The target is a DRBM domain-containing protein from Triticum.

Target sequence: MFTSKLHNLCQKLRWPAPANADRREGPDHAPTFHATVAVGPAVFRSPAAPRPRTRKQVRDLAARAAFEDLAGWEAPPQLLPETQVPYKCQLQDYAQKRQKDLPLYHTIQSGPLHLPMFRSTVTIDGRTFESPKDYNTKKKAESAAAAAALMALADQAKPLEKMLLCFTGQRLGAWR

Starting minibinder sequence: SSVIQFFFELMELFPDEDEQQELFAAYLTFRRLARAQAKKGKEITDEEFIRFMRRIAERILERARKKQ

The predicted pose of the binder on its target:
């Protein structure tokens, strides 16, 4: 039962439960059913090909499509107890696994000496990521910069062409 | 970057380290889902991401209330 397997996967990920919907189409004497299931922000559909006829069957097929697409995600390193490793250590591991130079941190101190504030950047693989705000310790600022880098790198795991655009500093204006 | 800024603002509402790690893990899992959906030609918007993260945050708050 893929509906149960999908529900268990969402529980393991600590996501909201799958949201099912179905609809009936066609003539009353020969109805067809179509189902969808929402898993987080993604929507999965029962196949359009005419095989299953019952509501229960189309719901299970929608759940199967979702589960098979997501099954390799049951325990990514970032979701297990390992994700409780400090962000700086996670970023260092990211660089080492890709045989890149270790992350390089730079911190700017500001404010009065008795109430110092810190803002950090981290550079990895020619890309620079900044902590989103000032922090009251250097350690917090560096950790926030590392977290920002991990989030951006997760978003940028796409074709080399897109990565090169980020590297060339699209936000700073590009040559025309 | 507005998504990353939103995420850090959200984390400030949860001072507990375990709760922050749950939010961070949800962000990373969402990005992997978004990449998988993009391979199928399905784009997940920043608005859908923000809505999802708010639902995760609401679940964390509900669990915290039940401990009282």

All structures and mutation effects here come from computation, and none has been measured in the lab.

## Mutant 1

Problem: The starting design is the first template, and it has no reliable pose on the target, so its contacts are unknown. What does Q37Y+I44V+F52Y do?

Solution: Predicted binding is weaker. The mutant cannot be placed reliably either, so the comparison is uncertain and no contact explains it.

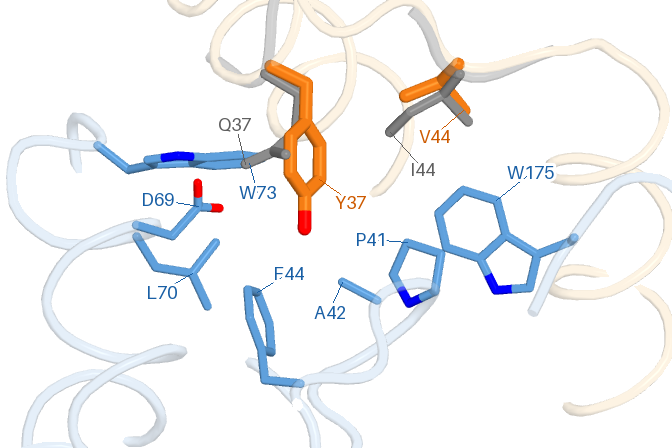
Q37Y+I44V near target Pro41, Phe44 and Asp69, with the old binder overlaid on the new pose (old side chains gray, new ones orange, target residues blue). These views use one predicted model apiece and draw its polar contacts as dashes; the text counts only contacts that most of the models share.

## Mutant 2

Problem: F8A+Q37E removes a ring from helix 1 and adds an acid to helix 2, both at sites without known partners. Does that help?

Solution: The pair is predicted to be damaging, though with neither pose dependable, the cause is unclear.

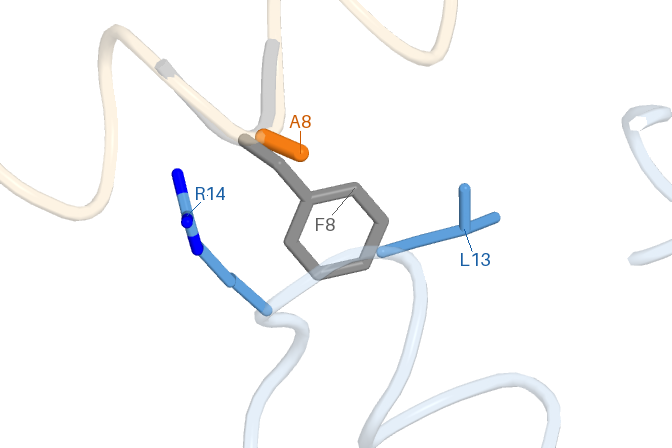
F8A near target Leu13 and Arg14, with the old binder overlaid on the new pose.

## Mutant 3

Problem: What about F8L+T29Q+R31Q, which keeps binder position 8 hydrophobic and puts two amides on helix 2?

Solution: Predicted binding weakens. The binder still has no defined pose from which to read a reason.

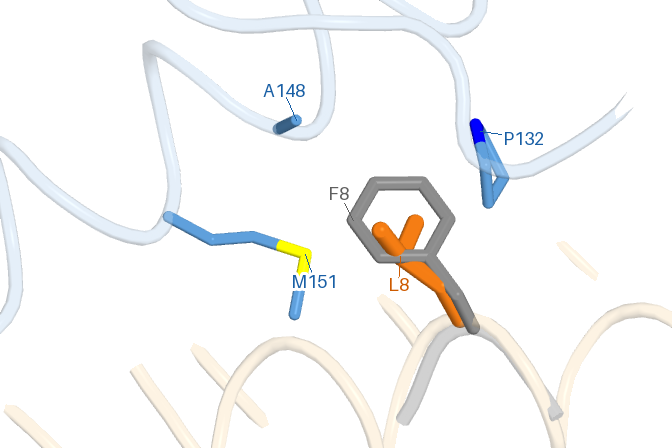
F8L near target Pro132, Ala148 and Met151, with the old binder overlaid on the new pose.

## Mutant 4

Problem: F8Y+L33I+I56M makes one conservative swap in each helix, again with no contacts to go on. How does it fare?

Solution: These mutations are predicted to be damaging, a tentative verdict because the placement remains unresolved.

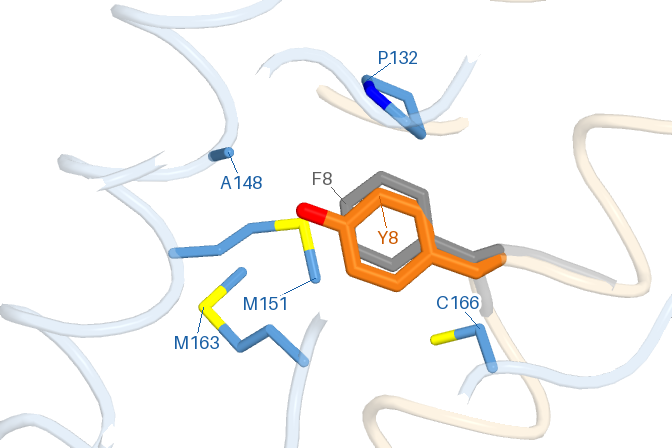
F8Y near target Pro132, Ala148 and Met151, with the old binder overlaid on the new pose.

## Mutant 5

Problem: A25Q+R31S+R32V adds an amide to helix 2 and strips two of its positive charges. What follows?

Solution: The mutant has weaker predicted binding and no trustworthy pose to explain it. The starting design remains the template.

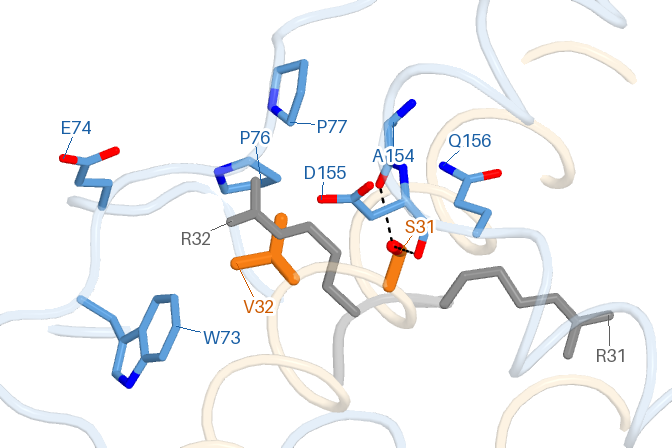
R31S+R32V near target Trp73, Pro76 and Asp155.

## Mutant 6

Problem: F24M+L61R replaces a ring in helix 2 and a leucine in helix 3, neither with known partners. What is the effect?

Solution: Predicted binding is much stronger, and a well-defined pose appears. Binder Met24 nestles against target Tyr87, Ala147 and Met151, while Arg61 makes no lasting contact. Flexible methionine may fit this hydrophobic patch better than a rigid ring, although Arg61 could contribute indirectly. This mutant becomes the template.

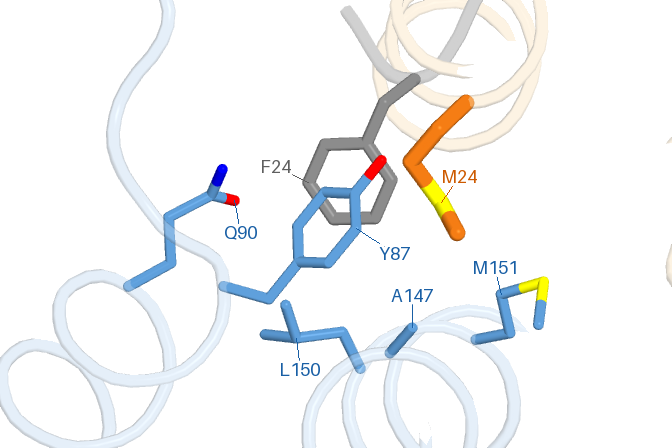
F24M beside target Tyr87, Ala147 and Met151.

## Mutant 7

Problem: Binder Met24 occupies that patch, and Thr29 rests against target Leu13 and Trp15. What does M24A+T29L do?

Solution: Binding is predicted to be weaker. The pose shifts, and Leu29 additionally reaches target Trp73 and Pro76, but Ala24 loses the patch. Alanine is probably too short, though either mutation could be responsible.

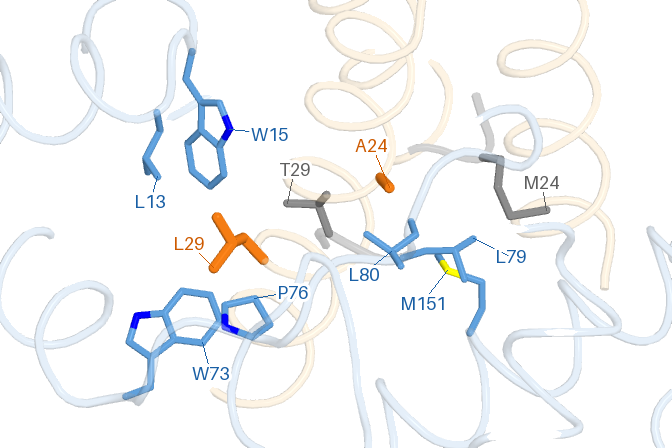
M24A+T29L with target Trp15, Trp73 and Met151.

## Mutant 8

Problem: Binder Thr29 touches target Leu13 and Trp15, Ala36 touches target Asp69, and Ile50 has no partner. How does T29L+A36Y+I50M compare?

Solution: It is predicted to be damaging. Tyr36 hydrogen-bonds to the backbone of target Asp69 and meets Trp73, Leu29 lies against target Trp15, Trp73 and Leu79, and Met50 stays out of contact. The binder shifts, breaking its Glu22 salt bridge to target Arg14. Both mutants with Leu29 change pose, suggesting that its bulk displaces helix 2.

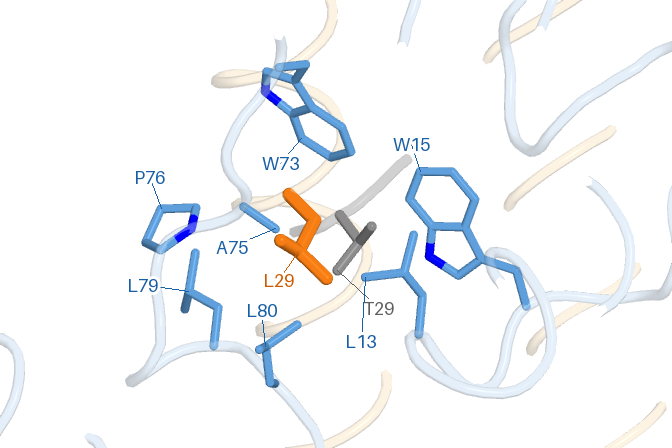
T29L among target Trp15, Trp73 and Leu79.

## Mutant 9

Problem: Binder Glu17 has no partner, Phe30 leans on target Trp15, Pro41 and Ala42, and Ala36 touches target Asp69. What comes of E17P+F30G+A36Y?

Solution: The combination is predicted to be advantageous and becomes the template. Tyr36 hydrogen-bonds to the backbone of target Asp69 and covers Gly72 and Trp73. Gly30 only grazes the target, and Pro17 stays clear. Three more hydrogen bonds form, from binder Ser1, Tyr27 and Thr29 to target Asp155, the Met151 backbone and Trp15, respectively. Removing the Phe30 ring may let helix 2 settle. Tyr36 was also in mutant 8, so it is no guarantee of a gain.

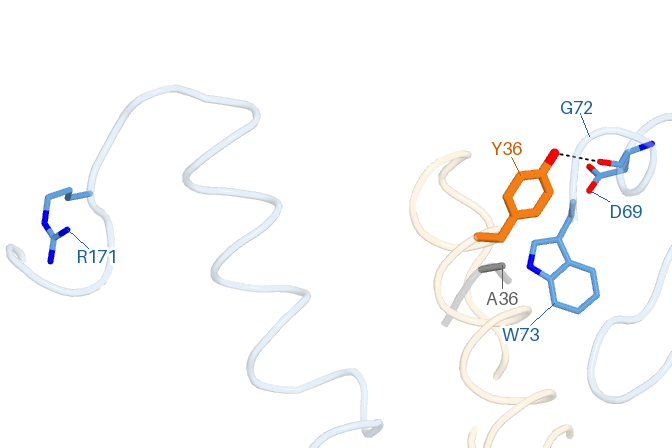
A36Y beside target Asp69, Gly72 and Trp73.

## Mutant 10

Problem: Binder Ile4 touches target Met151 and Ala152, Leu33 sits among target Trp15, Pro41, Leu70 and Trp73, and Ile44 lies on target Pro41 and Ala42. What does I4V+L33E+I44V change?

Solution: Predicted binding falls sharply. Val4 loses Ala152, while Glu33 and Val44 keep the old neighbors. The likeliest cost is placing a charged carboxylate in a greasy pocket, where it would shed water with little in return.

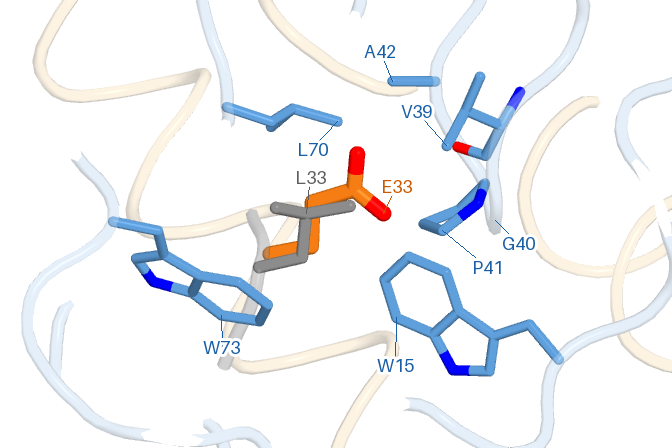
L33E among target Trp15, Pro41, Leu70 and Trp73.

## Mutant 11

Problem: Binder Leu28 and Thr29 both touch target Leu79, and Thr29 also meets Ala75 and hydrogen-bonds to Trp15. Is L28A+T29L favorable?

Solution: It is predicted to be highly damaging. Ala28 hardly reaches the target, and Leu29 contacts Trp15 and Trp73 but has no hydroxyl for the hydrogen bond. Both let go of Leu79. The pose shifts, as with every Leu29 mutant, which suggests that a small residue suits this site.

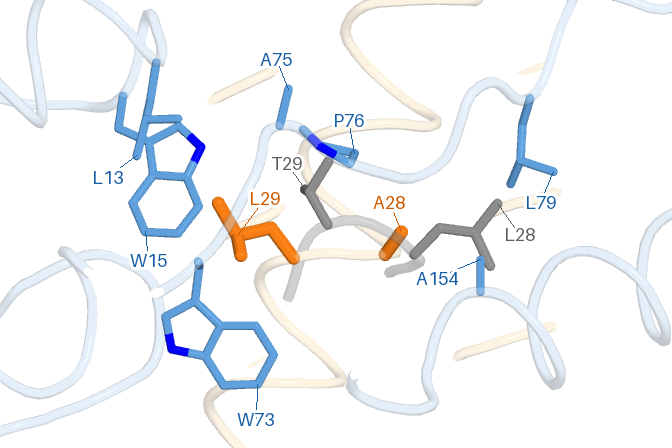
L28A+T29L near target Trp15, Trp73 and Leu79.

## Mutant 12

Problem: Binder Leu33 fills its pocket, Arg35 skims the target near Ala154, and Lys40 forms a salt bridge and a backbone hydrogen bond with target Asp69. What happens with L33I+R35I+K40H?

Solution: Predicted binding is far weaker. Ile33 no longer reaches target Leu70, and neither Ile35 nor His40 holds a contact. Histidine, shorter and mostly neutral, is probably a poor partner for Asp69, and isoleucine's earlier branch may fit the pocket less well.

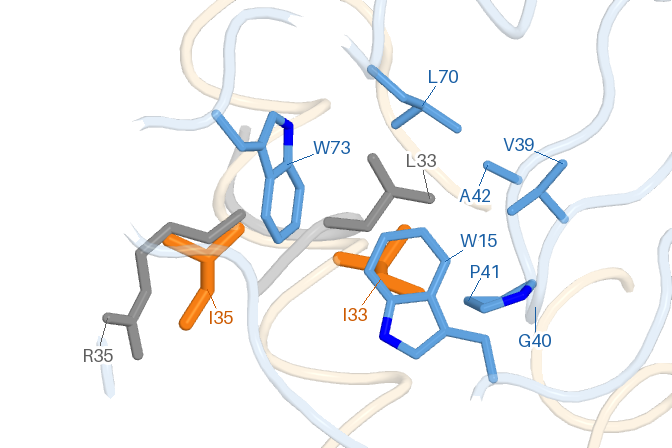
L33I+R35I with target Trp15, Pro41, Leu70 and Trp73.

## Mutant 13

Problem: Binder Phe7 and Phe8 share target Met151, with Phe8 also on Pro132 and Ala148, while Tyr36 engages target Asp69, Gly72 and Trp73. How does F7I+F8R+Y36L fare?

Solution: Predicted binding is much weaker, and the pose becomes unreliable. The new contacts cannot be read, but losing three aromatic rings and bringing a charge to a nonpolar patch is a plausible cause.

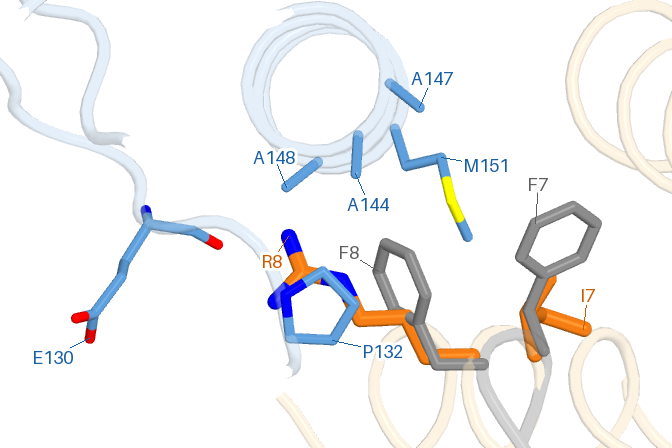
F7I+F8R laid onto the template's pose, near target Pro132, Ala148 and Met151.

## Mutant 14

Problem: Binder Glu22 and Ala26 brush target Arg14 and Trp15, respectively, while Gln37 touches target Phe44 and hydrogen-bonds to Asp69. What does E22S+A26S+Q37N do?

Solution: The set is predicted to be damaging. The pose shifts, and Ser26 gains a hydrogen bond to target Trp15 as Thr29 loses its own. Ser22 remains peripheral. Asn37 only grazes target Val43, perhaps because it is one carbon too short for glutamine's partners.

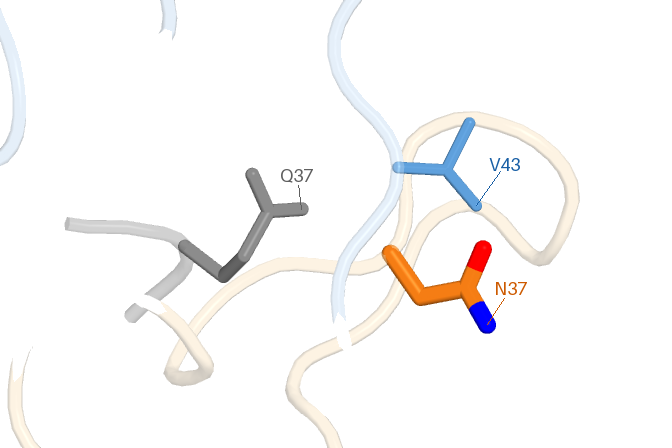
Q37N near target Val43, with the old binder overlaid on the new pose.

## Mutant 15

Problem: Binder Leu28 and Arg32 flank target Leu79, Arg32 also touches Pro76, and Lys40 pairs with target Asp69. What is the result of L28W+R32I+K40H?

Solution: A large drop in binding is predicted. Trp28 turns to target Leu150 and Ala154, Ile32 meets Pro77, Leu79 and Leu164, and His40 touches Trp73. The added hydrophobic contact apparently cannot offset the losses. Both His40 mutants give up the lysine's link to Asp69, although neither tests that mutation alone.

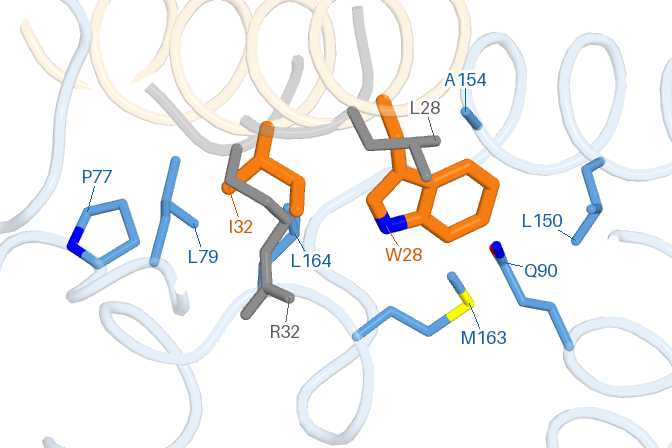
L28W+R32I near target Leu79, Leu150 and Ala154.

## Mutant 16

Problem: Binder Glu12 forms a salt bridge with target Lys133, Ala34 has no partner, and Gln37 engages target Phe44 and Asp69. What about E12R+A34L+Q37H?

Solution: The mutations are predicted to be severely damaging, and no dependable pose remains. Arg12 might repel Lys133, but the two other changes could matter as much.

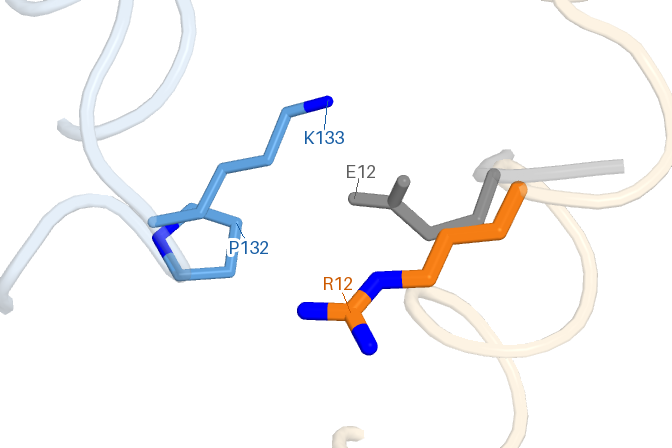
E12R laid onto the template's pose, near target Pro132 and Lys133.

## The final design

Mutant 9 is the best overall. It carries E17P+F24M+F30G+A36Y+L61R, with a well-defined interface and much stronger predicted binding than the start.

Final sequence: SSVIQFFFELMELFPDPDEQQELMAAYLTGRRLARYQAKKGKEITDEEFIRFMRRIAERIRERARKKQ

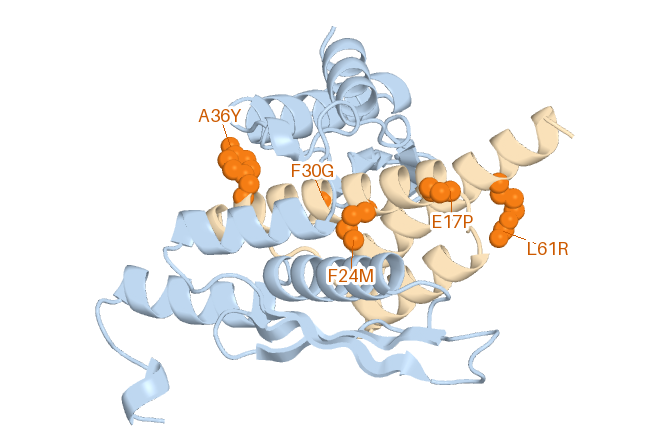
The final complex, with the target pale blue, the binder pale orange and side chains that differ from the start as orange spheres.

## What this target wants

The predictions favor hydrophobic cover for two regions, though every lesson comes from combined mutations. Around target Met151, they favor a flexible methionine at binder position 24, supported by Ile4 and the rings of Phe7, Phe8 and Tyr27. Around target Trp15, Pro41 and Trp73, they favor leucine at 33 and tyrosine at 36, with binder Ile44, Phe49 and Phe52 adding cover. Nearby, small residues such as Thr29 and Gly30 seem to suit helix 2, while Leu28 and Arg32 hold target Leu79.

Polar partners complete the modelled interface: binder Gln37, Lys40 and Lys42 for target Asp69, Glu12 for target Lys133, and Ser1 and Arg31 for target Asp155. Binder Arg55 and Arg59 hydrogen-bond to the backbone of the target's Trp15 loop.

The predictions argue against charges at binder positions 8 and 33, alanine at 24 or 28, leucine at 29, histidine at 40, a shorter side chain at 37 and a charge reversal at 12.